# Mutational analysis of a minibinder against a VRR-NUC domain-containing protein

The target is a VRR-NUC domain-containing protein from Hyphomicrobiales.

Target sequence: MSRLARSLLVPSEHEEQAALIKWADFSYAKYPDLTMLYAIPNGGDRHKATAAALKAEGVVAGVPDLHLPVARGLYHGLYVEMKREGLRHHARGGRSFDQVAWHKALRNRDNAVCTCYGWVAASKAITAYLNGSFEMPDTDDCAFFGE

Starting binder sequence: SPEDDDEEFLEPSDYDFPNTPRGKALRQAMIKLAATMDRADSLSDKEFAELMKLAEAYLNHPDVPRYIRRLLREYRDELLERRARQ

Folding the sequences together gives this model.
């Protein structure tokens, strides 16, 4: 199988985020606080609005994809950046400069931040957070889960 | 400025098709194209010429993500070169 064929079969970031939300919907009996998990508008290509209209309504580039506003340990909440699989070895882990800046700002305000390559990695990060075993690395702007 | 073809400077949107019915259909069509390209050595000259014409059409399609377009161009060029050596 060629590199082209393999790359076409990797789920998109949107598909991974949808799968994570489905996982959360089926998992709230075990983790009731998953009902607080929500998607942050962050300037995606929506058919209804222009970039200017979204900016005027407070949408900001670089904000993470998802937020869990549940305090655990030293953190006020968890922010989750979703990525397709295979981007971890790219520059900045596949994050834009705006994303890196937001992850720093959130961490500096006592939030947990993770970048997750696929929905399974994200589910492990969220579960670790809710169980109290999540820790921010000393040297990174976010915790990385998956590849 | 950094080289646009360097994987280190690709953005997430450079990997993903538009999240629309049209973008999803495009991705499925390109999966079929790639499968045919993977068996290009078994194609007749007529079939191969038709395959290369189709690949060129997708190289010019505005909704094909930048990373996928690069992989398609590289693979198309590889197949043309390999065929010419036969």

None of these binders has been made or assayed; all structures and binding effects are computed predictions.

(1) The first mutant carries E8L and F17L in the binder's N-terminal loop, with R27Y and A34Y in helix 1. Originally, E8 grazes target H90 and A91, F17 rests on target L8, and A34 fits against target L4 and A5. R27 hydrogen-bonds to the target backbone at L8 and V10 and pairs with target E15. Predicted affinity falls far below that of the starting design. No reliable complex emerges, but a tyrosine may be too large for the space A34 occupies.

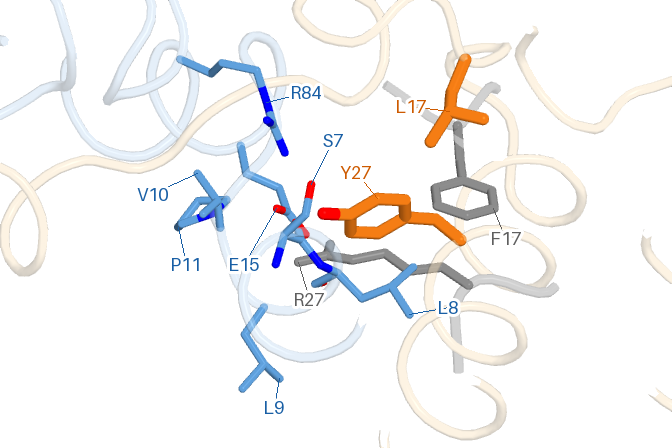
R27Y and F17L overlaid on the earlier pose near target L8, V10 and E15, with old side chains gray, new ones orange and target residues blue. Here and below, any dashes link polar atoms that lie close in one sampled model; a bond that most other predictions lack is treated as absent in the text.

(2) This mutant combines P12D, Y15D, R27K and L71E. Loop residue P12 skims target E13, K83 and G94, while Y15 lies against target R84, L87 and H90, hydrogen-bonding to the histidine. L71, in helix 3, contacts target R3 and L4. Modelled binding is reduced relative to the start. In a shifted pose, D12, D15 and K27 make only glancing contacts, and E71 meets target R3 and hydrogen-bonds to target S7. Losing the Y15 ring and the backbone hydrogen bonds probably outweighs the new contacts.

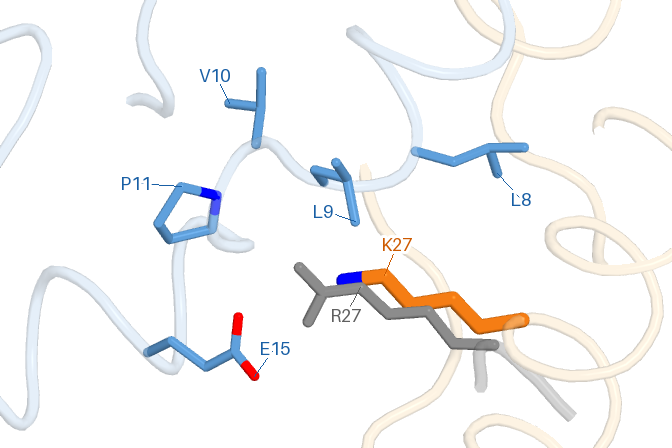
R27K beside target L8, V10 and E15.

(3) Y15F is joined by M30Q in helix 1 and Y67R and L72F in helix 3. M30 and L72 cover target L8 and L4, respectively, and Y67 brushes target R3 and S7. Grafting these mutations onto the starting design greatly loosens its predicted grip. The binder cannot be placed with confidence; disturbed packing around the target leucines and loss of the Y15 hydroxyl are both plausible causes.

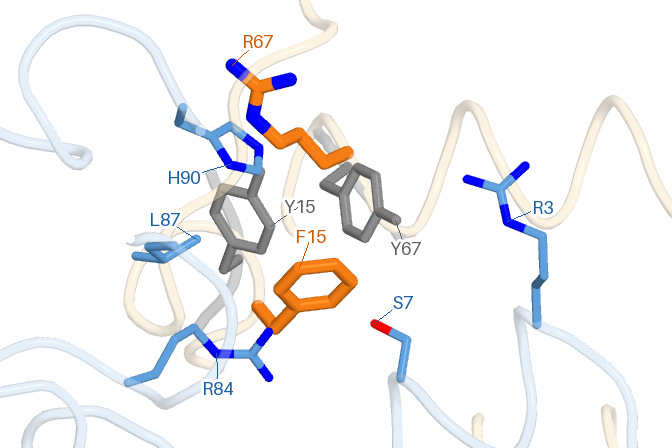
Y15F and Y67R overlaid on the earlier pose, with target R3, S7, R84 and H90.

(4) Y15L and D16Q alter neighboring loop residues that both contact target R84, D16 through a salt bridge. D16 also touches target S12 and hydrogen-bonds to the backbone of target E13. This binder is expected to stick far less well than the start. No dependable pose results, possibly because the arginine loses an aromatic partner and a countercharge together.

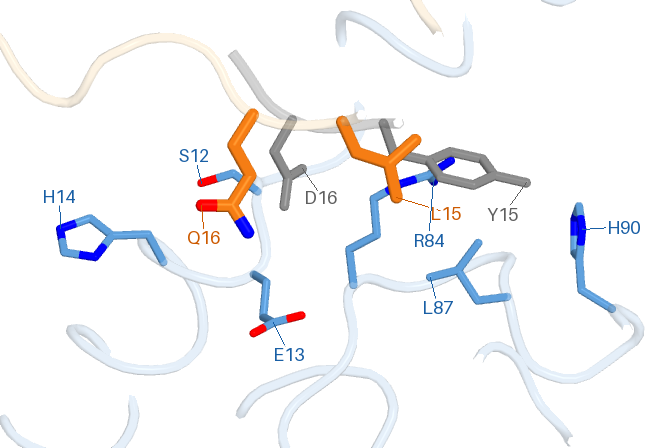
D16Q and Y15L near target S12, E13, R84 and H90.

(5) E7Y and N19K in the loop accompany R27K and I31H in helix 1. E7 contacts target H90, N19 target H14, and I31 target L8 and L9. According to the prediction, the mutant is much worse than the start at holding the target. Its placement is uncertain, though a polar histidine would plausibly suit the leucine pair less well than isoleucine does.

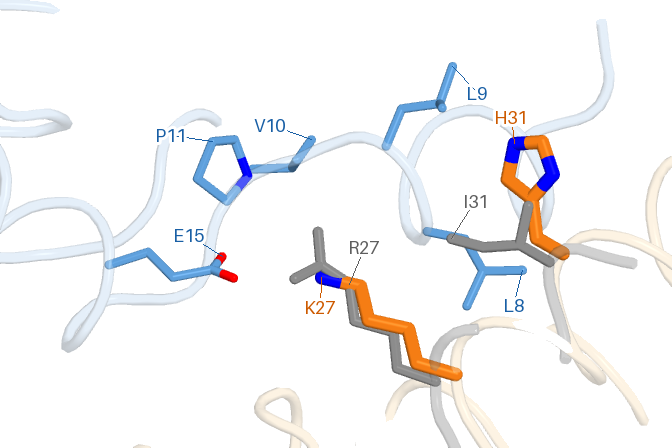
R27K and I31H with target L8, L9 and E15.

(6) Y15D and R27K now appear with M30I, beside target L8, and Y75A, which removes a helix 3 ring lying on target S2 and L4. Computed affinity is sharply diminished versus the start. There is no trustworthy pose to inspect, but removing both tyrosines probably costs contact surface in separate parts of the interface.

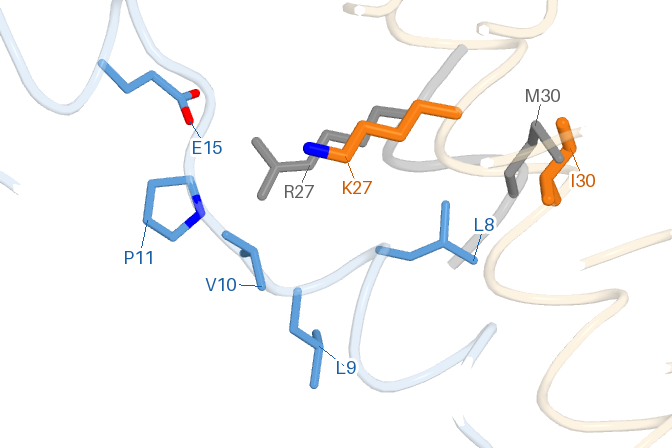
R27K and M30I with target L8, V10 and E15.

(7) The mutations are E7S, Y15W, L72D and E74Q. E7 and Y15 share target H90; in helix 3, L72 meets target L4 and E74 just reaches target R3. Predicted binding is greatly reduced from the start. No convincing complex forms, and placing a charged aspartate against the target leucine is one likely liability.

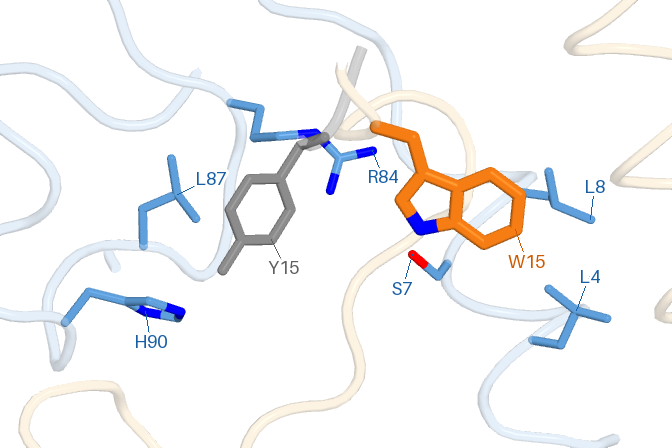
Y15W overlaid on the earlier pose, with target R84, L87 and H90.

(8) I68V and L71E change helix 3, where I68 sits against target S7 and L8, and L71 against target R3 and L4. Introducing the pair loosens the starting design's modelled grip. The binder shifts, and the shorter V68 makes only light contact. E71 still touches target L4 and forms a salt bridge with target R3, which apparently does not repay the reduced hydrophobic packing.

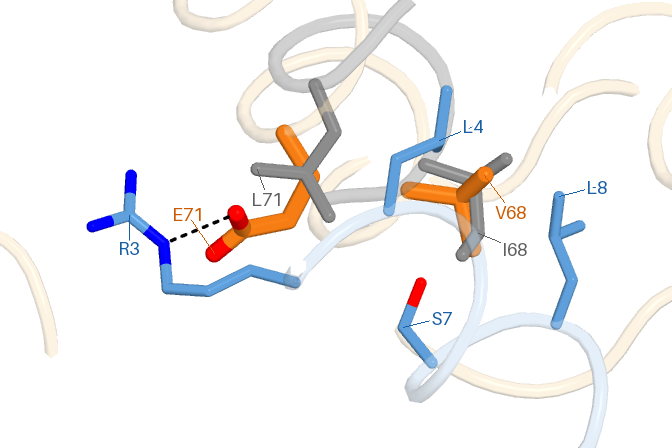
L71E and I68V beside target R3, L4, S7 and L8.

(9) This mutant carries E8M, M37Y, D38W and I68Y. In helix 1, M37 grazes target L4 and D38 hydrogen-bonds to target S2. The binder is predicted to stick much more weakly than the start. Its pose is unresolved; the added aromatic bulk may crowd the target's N-terminal helix.

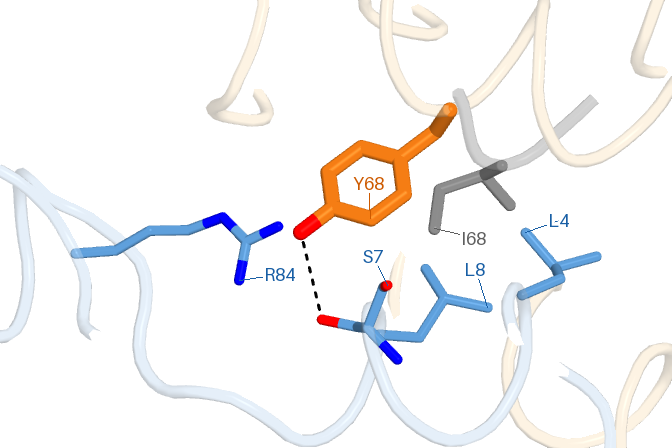
I68Y with target L4, S7, L8 and R84.

(10) L71Y and L72V replace adjacent helix 3 leucines that both contact target L4. The prediction makes this binder far worse than the start at holding the target. No reliable pose is available, but enlarging one side chain while shortening the other could spoil the fit around that leucine.

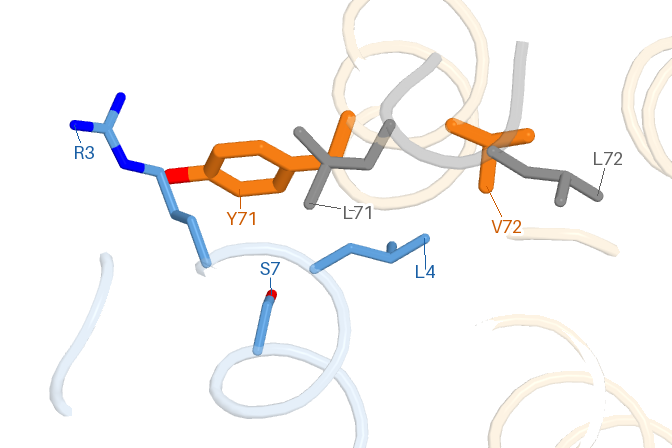
L71Y and L72V near target R3, L4 and S7.

(11) E7P and L10T in the loop accompany R27Q and T36R in helix 1. E7 touches target H90 and R27 engages the target backbone and target E15, whereas L10 and T36 have no persistent partner. Predicted affinity improves over the start, and all four mutations are carried forward. The pose shifts: T10 settles on target R95 and S96, P12 on target E13, and Y67 on target H90. Q27 keeps the hydrogen bond to the target L8 backbone without the salt bridge, P7 skims target R92, and R36 makes no lasting contact. The added loop packing may explain the gain, although no mutation is isolated.

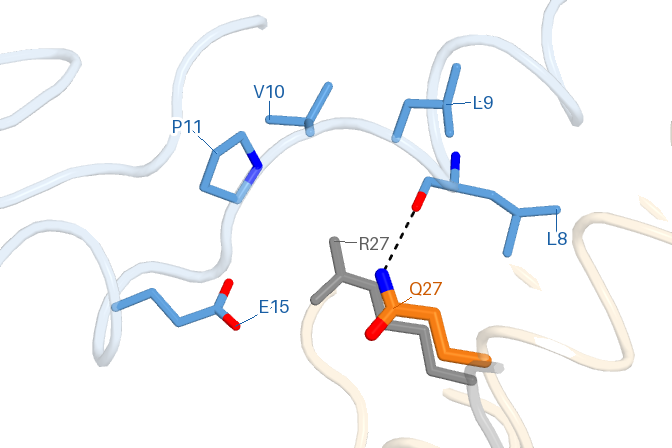
R27Q beside target L8, V10 and E15.

(12) E3D, I31M, A34G and E74M are made in mutant 11. Loop residue E3 has no regular contact, I31 and A34 line the target's N-terminal helix, and E74 now forms a salt bridge with target R3. Computed binding drops steeply from the best design so far. The complex is poorly defined; glycine may destabilize helix 1, and methionine cannot maintain the salt bridge.

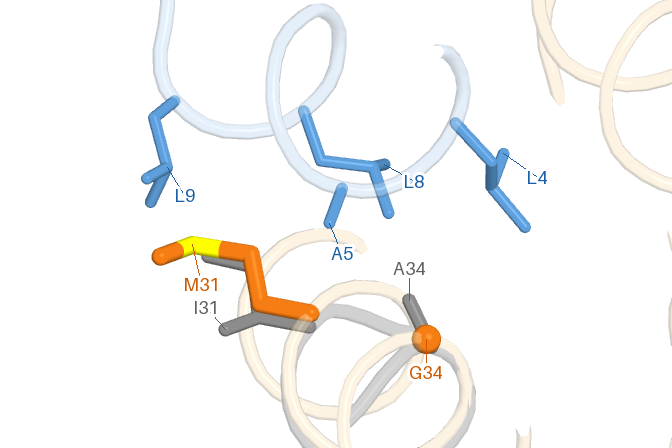
I31M and A34G overlaid on the earlier pose, with target L4, A5, L8 and L9.

(13) K24R in helix 1 and A57K in helix 2 change residues that lack consistent target contact. Grafting them onto mutant 11 improves its predicted grip, and both are kept in the new best design so far. Neither new side chain steadily engages the target, and Y67 leaves target H90. The contacts do not explain the gain.

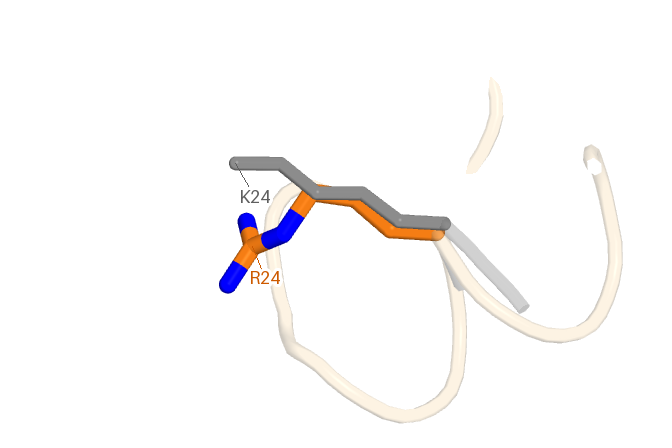
K24R, with no target residue near enough to be drawn.

(14) Y67Q and L71V alter helix 3, where Y67 now hydrogen-bonds to target R3 and L71 lies on target R3 and L4. This binder is expected to stick far less well than mutant 13. V71 keeps the same partners, but Q67 disengages, the pose moves, and T10 leaves target R95 and S96. The tyrosine may help set an orientation that lets the loop dock.

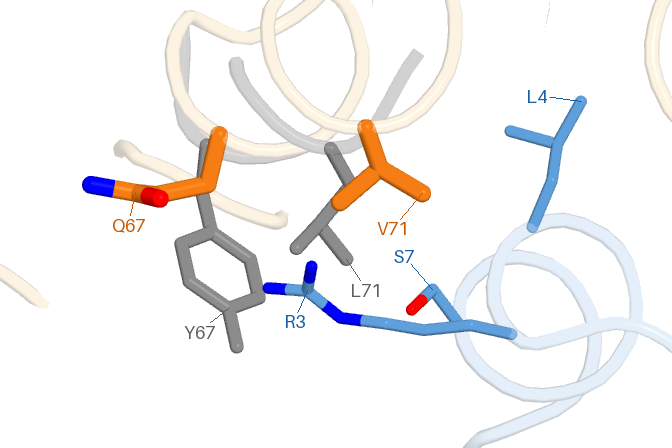
L71V and Y67Q near target R3, L4 and S7.

(15) A34V and D38I modify helix 1. A34 abuts target L4 and A5, and D38 hydrogen-bonds to both the backbone and side chain of target S2. According to the prediction, the pair makes the binder much worse than mutant 13 at holding the target. V34 additionally reaches target L8, but I38 has no stable contact and Y75 loses target S2. Extra hydrophobic contact seems not to replace the polar anchor, though valine may also fit poorly.

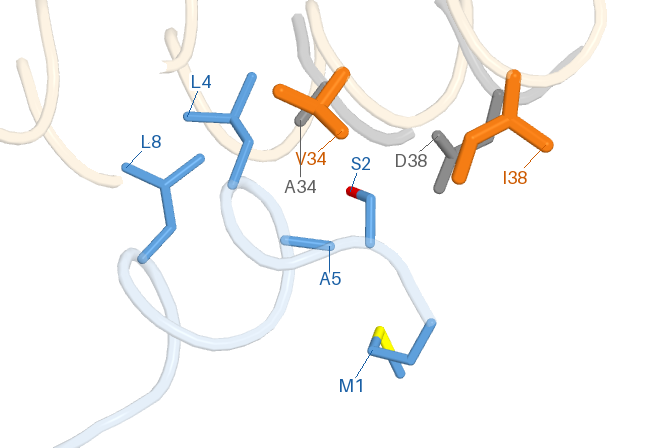
A34V and D38I beside target S2, L4, A5 and L8.

(16) D4I changes a loop residue that brushes target H90, and Y67M replaces the tyrosine bonded to target R3. Modelled affinity is diminished versus mutant 13. Neither new residue holds a contact, the binder shifts, and T10 again loses target R95 and S96. The parallel with mutant 14 supports a positioning role for Y67, although it is never mutated alone.

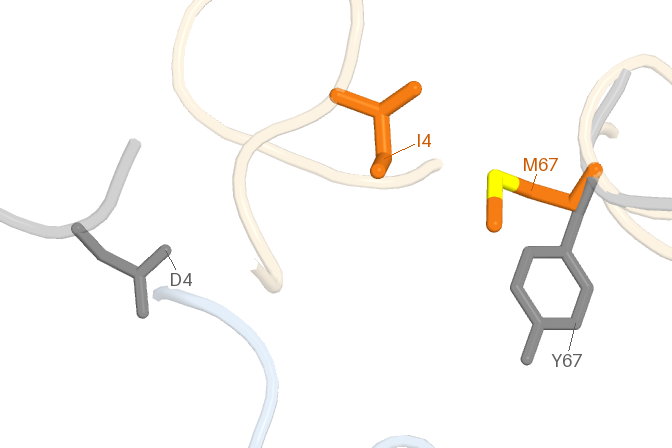
D4I and Y67M, with the earlier binder overlaid on the new pose and no target residue near enough to be drawn.

(17) Y15Q replaces the loop tyrosine lying on target R84, L87 and H90, and L72I reshapes a helix 3 contact with target L4. Predicted binding is greatly reduced from mutant 13. Q15 hydrogen-bonds to target R84 and still touches target L87, but loses target H90. I72 stays on target L4, while P12, I31 and I68 lose their packing on target E13, L9 and S7, respectively. The new hydrogen bonds apparently cannot offset this widespread loosening.

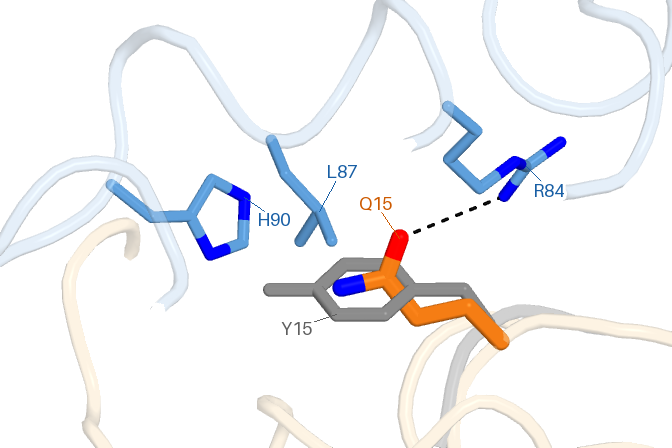
Y15Q with target R84, L87 and H90.

The best design overall is mutant 13, which carries E7P, L10T, K24R, R27Q, T36R and A57K. It has a confidently modelled interface and is predicted to bind far better than the start.

Final binder sequence: SPEDDDPEFTEPSDYDFPNTPRGRALQQAMIKLAARMDRADSLSDKEFAELMKLAEKYLNHPDVPRYIRRLLREYRDELLERRARQ

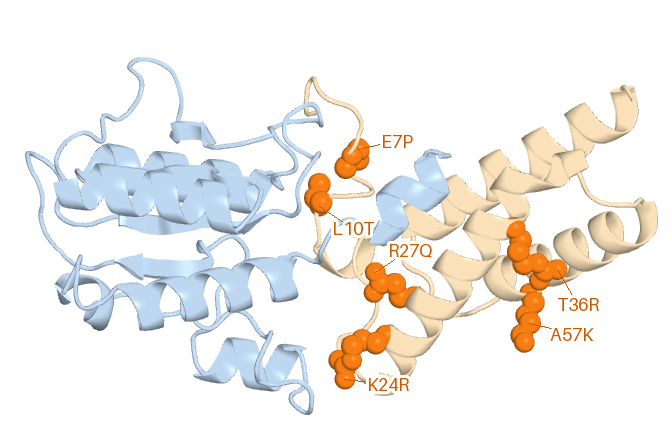
The final complex, with the target pale blue, the binder pale orange and side chains that differ from the start as orange spheres.

The predictions favor a close-fitting hydrophobic surface around target L4, L8 and L9, supplied by binder F17, M30, I31, A34, I68, L71, L72 and Y75. Polar groups secure its edges: D38 bonds to target S2, Y67 and E74 to target R3, and Q27 to the target L8 backbone. A salt bridge to target E15 appears dispensable. In the binder loop, the predictions favor tyrosine at 15 and aspartate at 16 against target R84, with threonine at 10 reaching target R95 and S96.

Because every mutant combines changes, individual preferences remain inferences. The predictions disfavor designs that replace binder Y15, D38 or Y67, add charge to the leucine-facing surface, or enlarge or trim its side chains, even when a new salt bridge or hydrogen bond comes in exchange.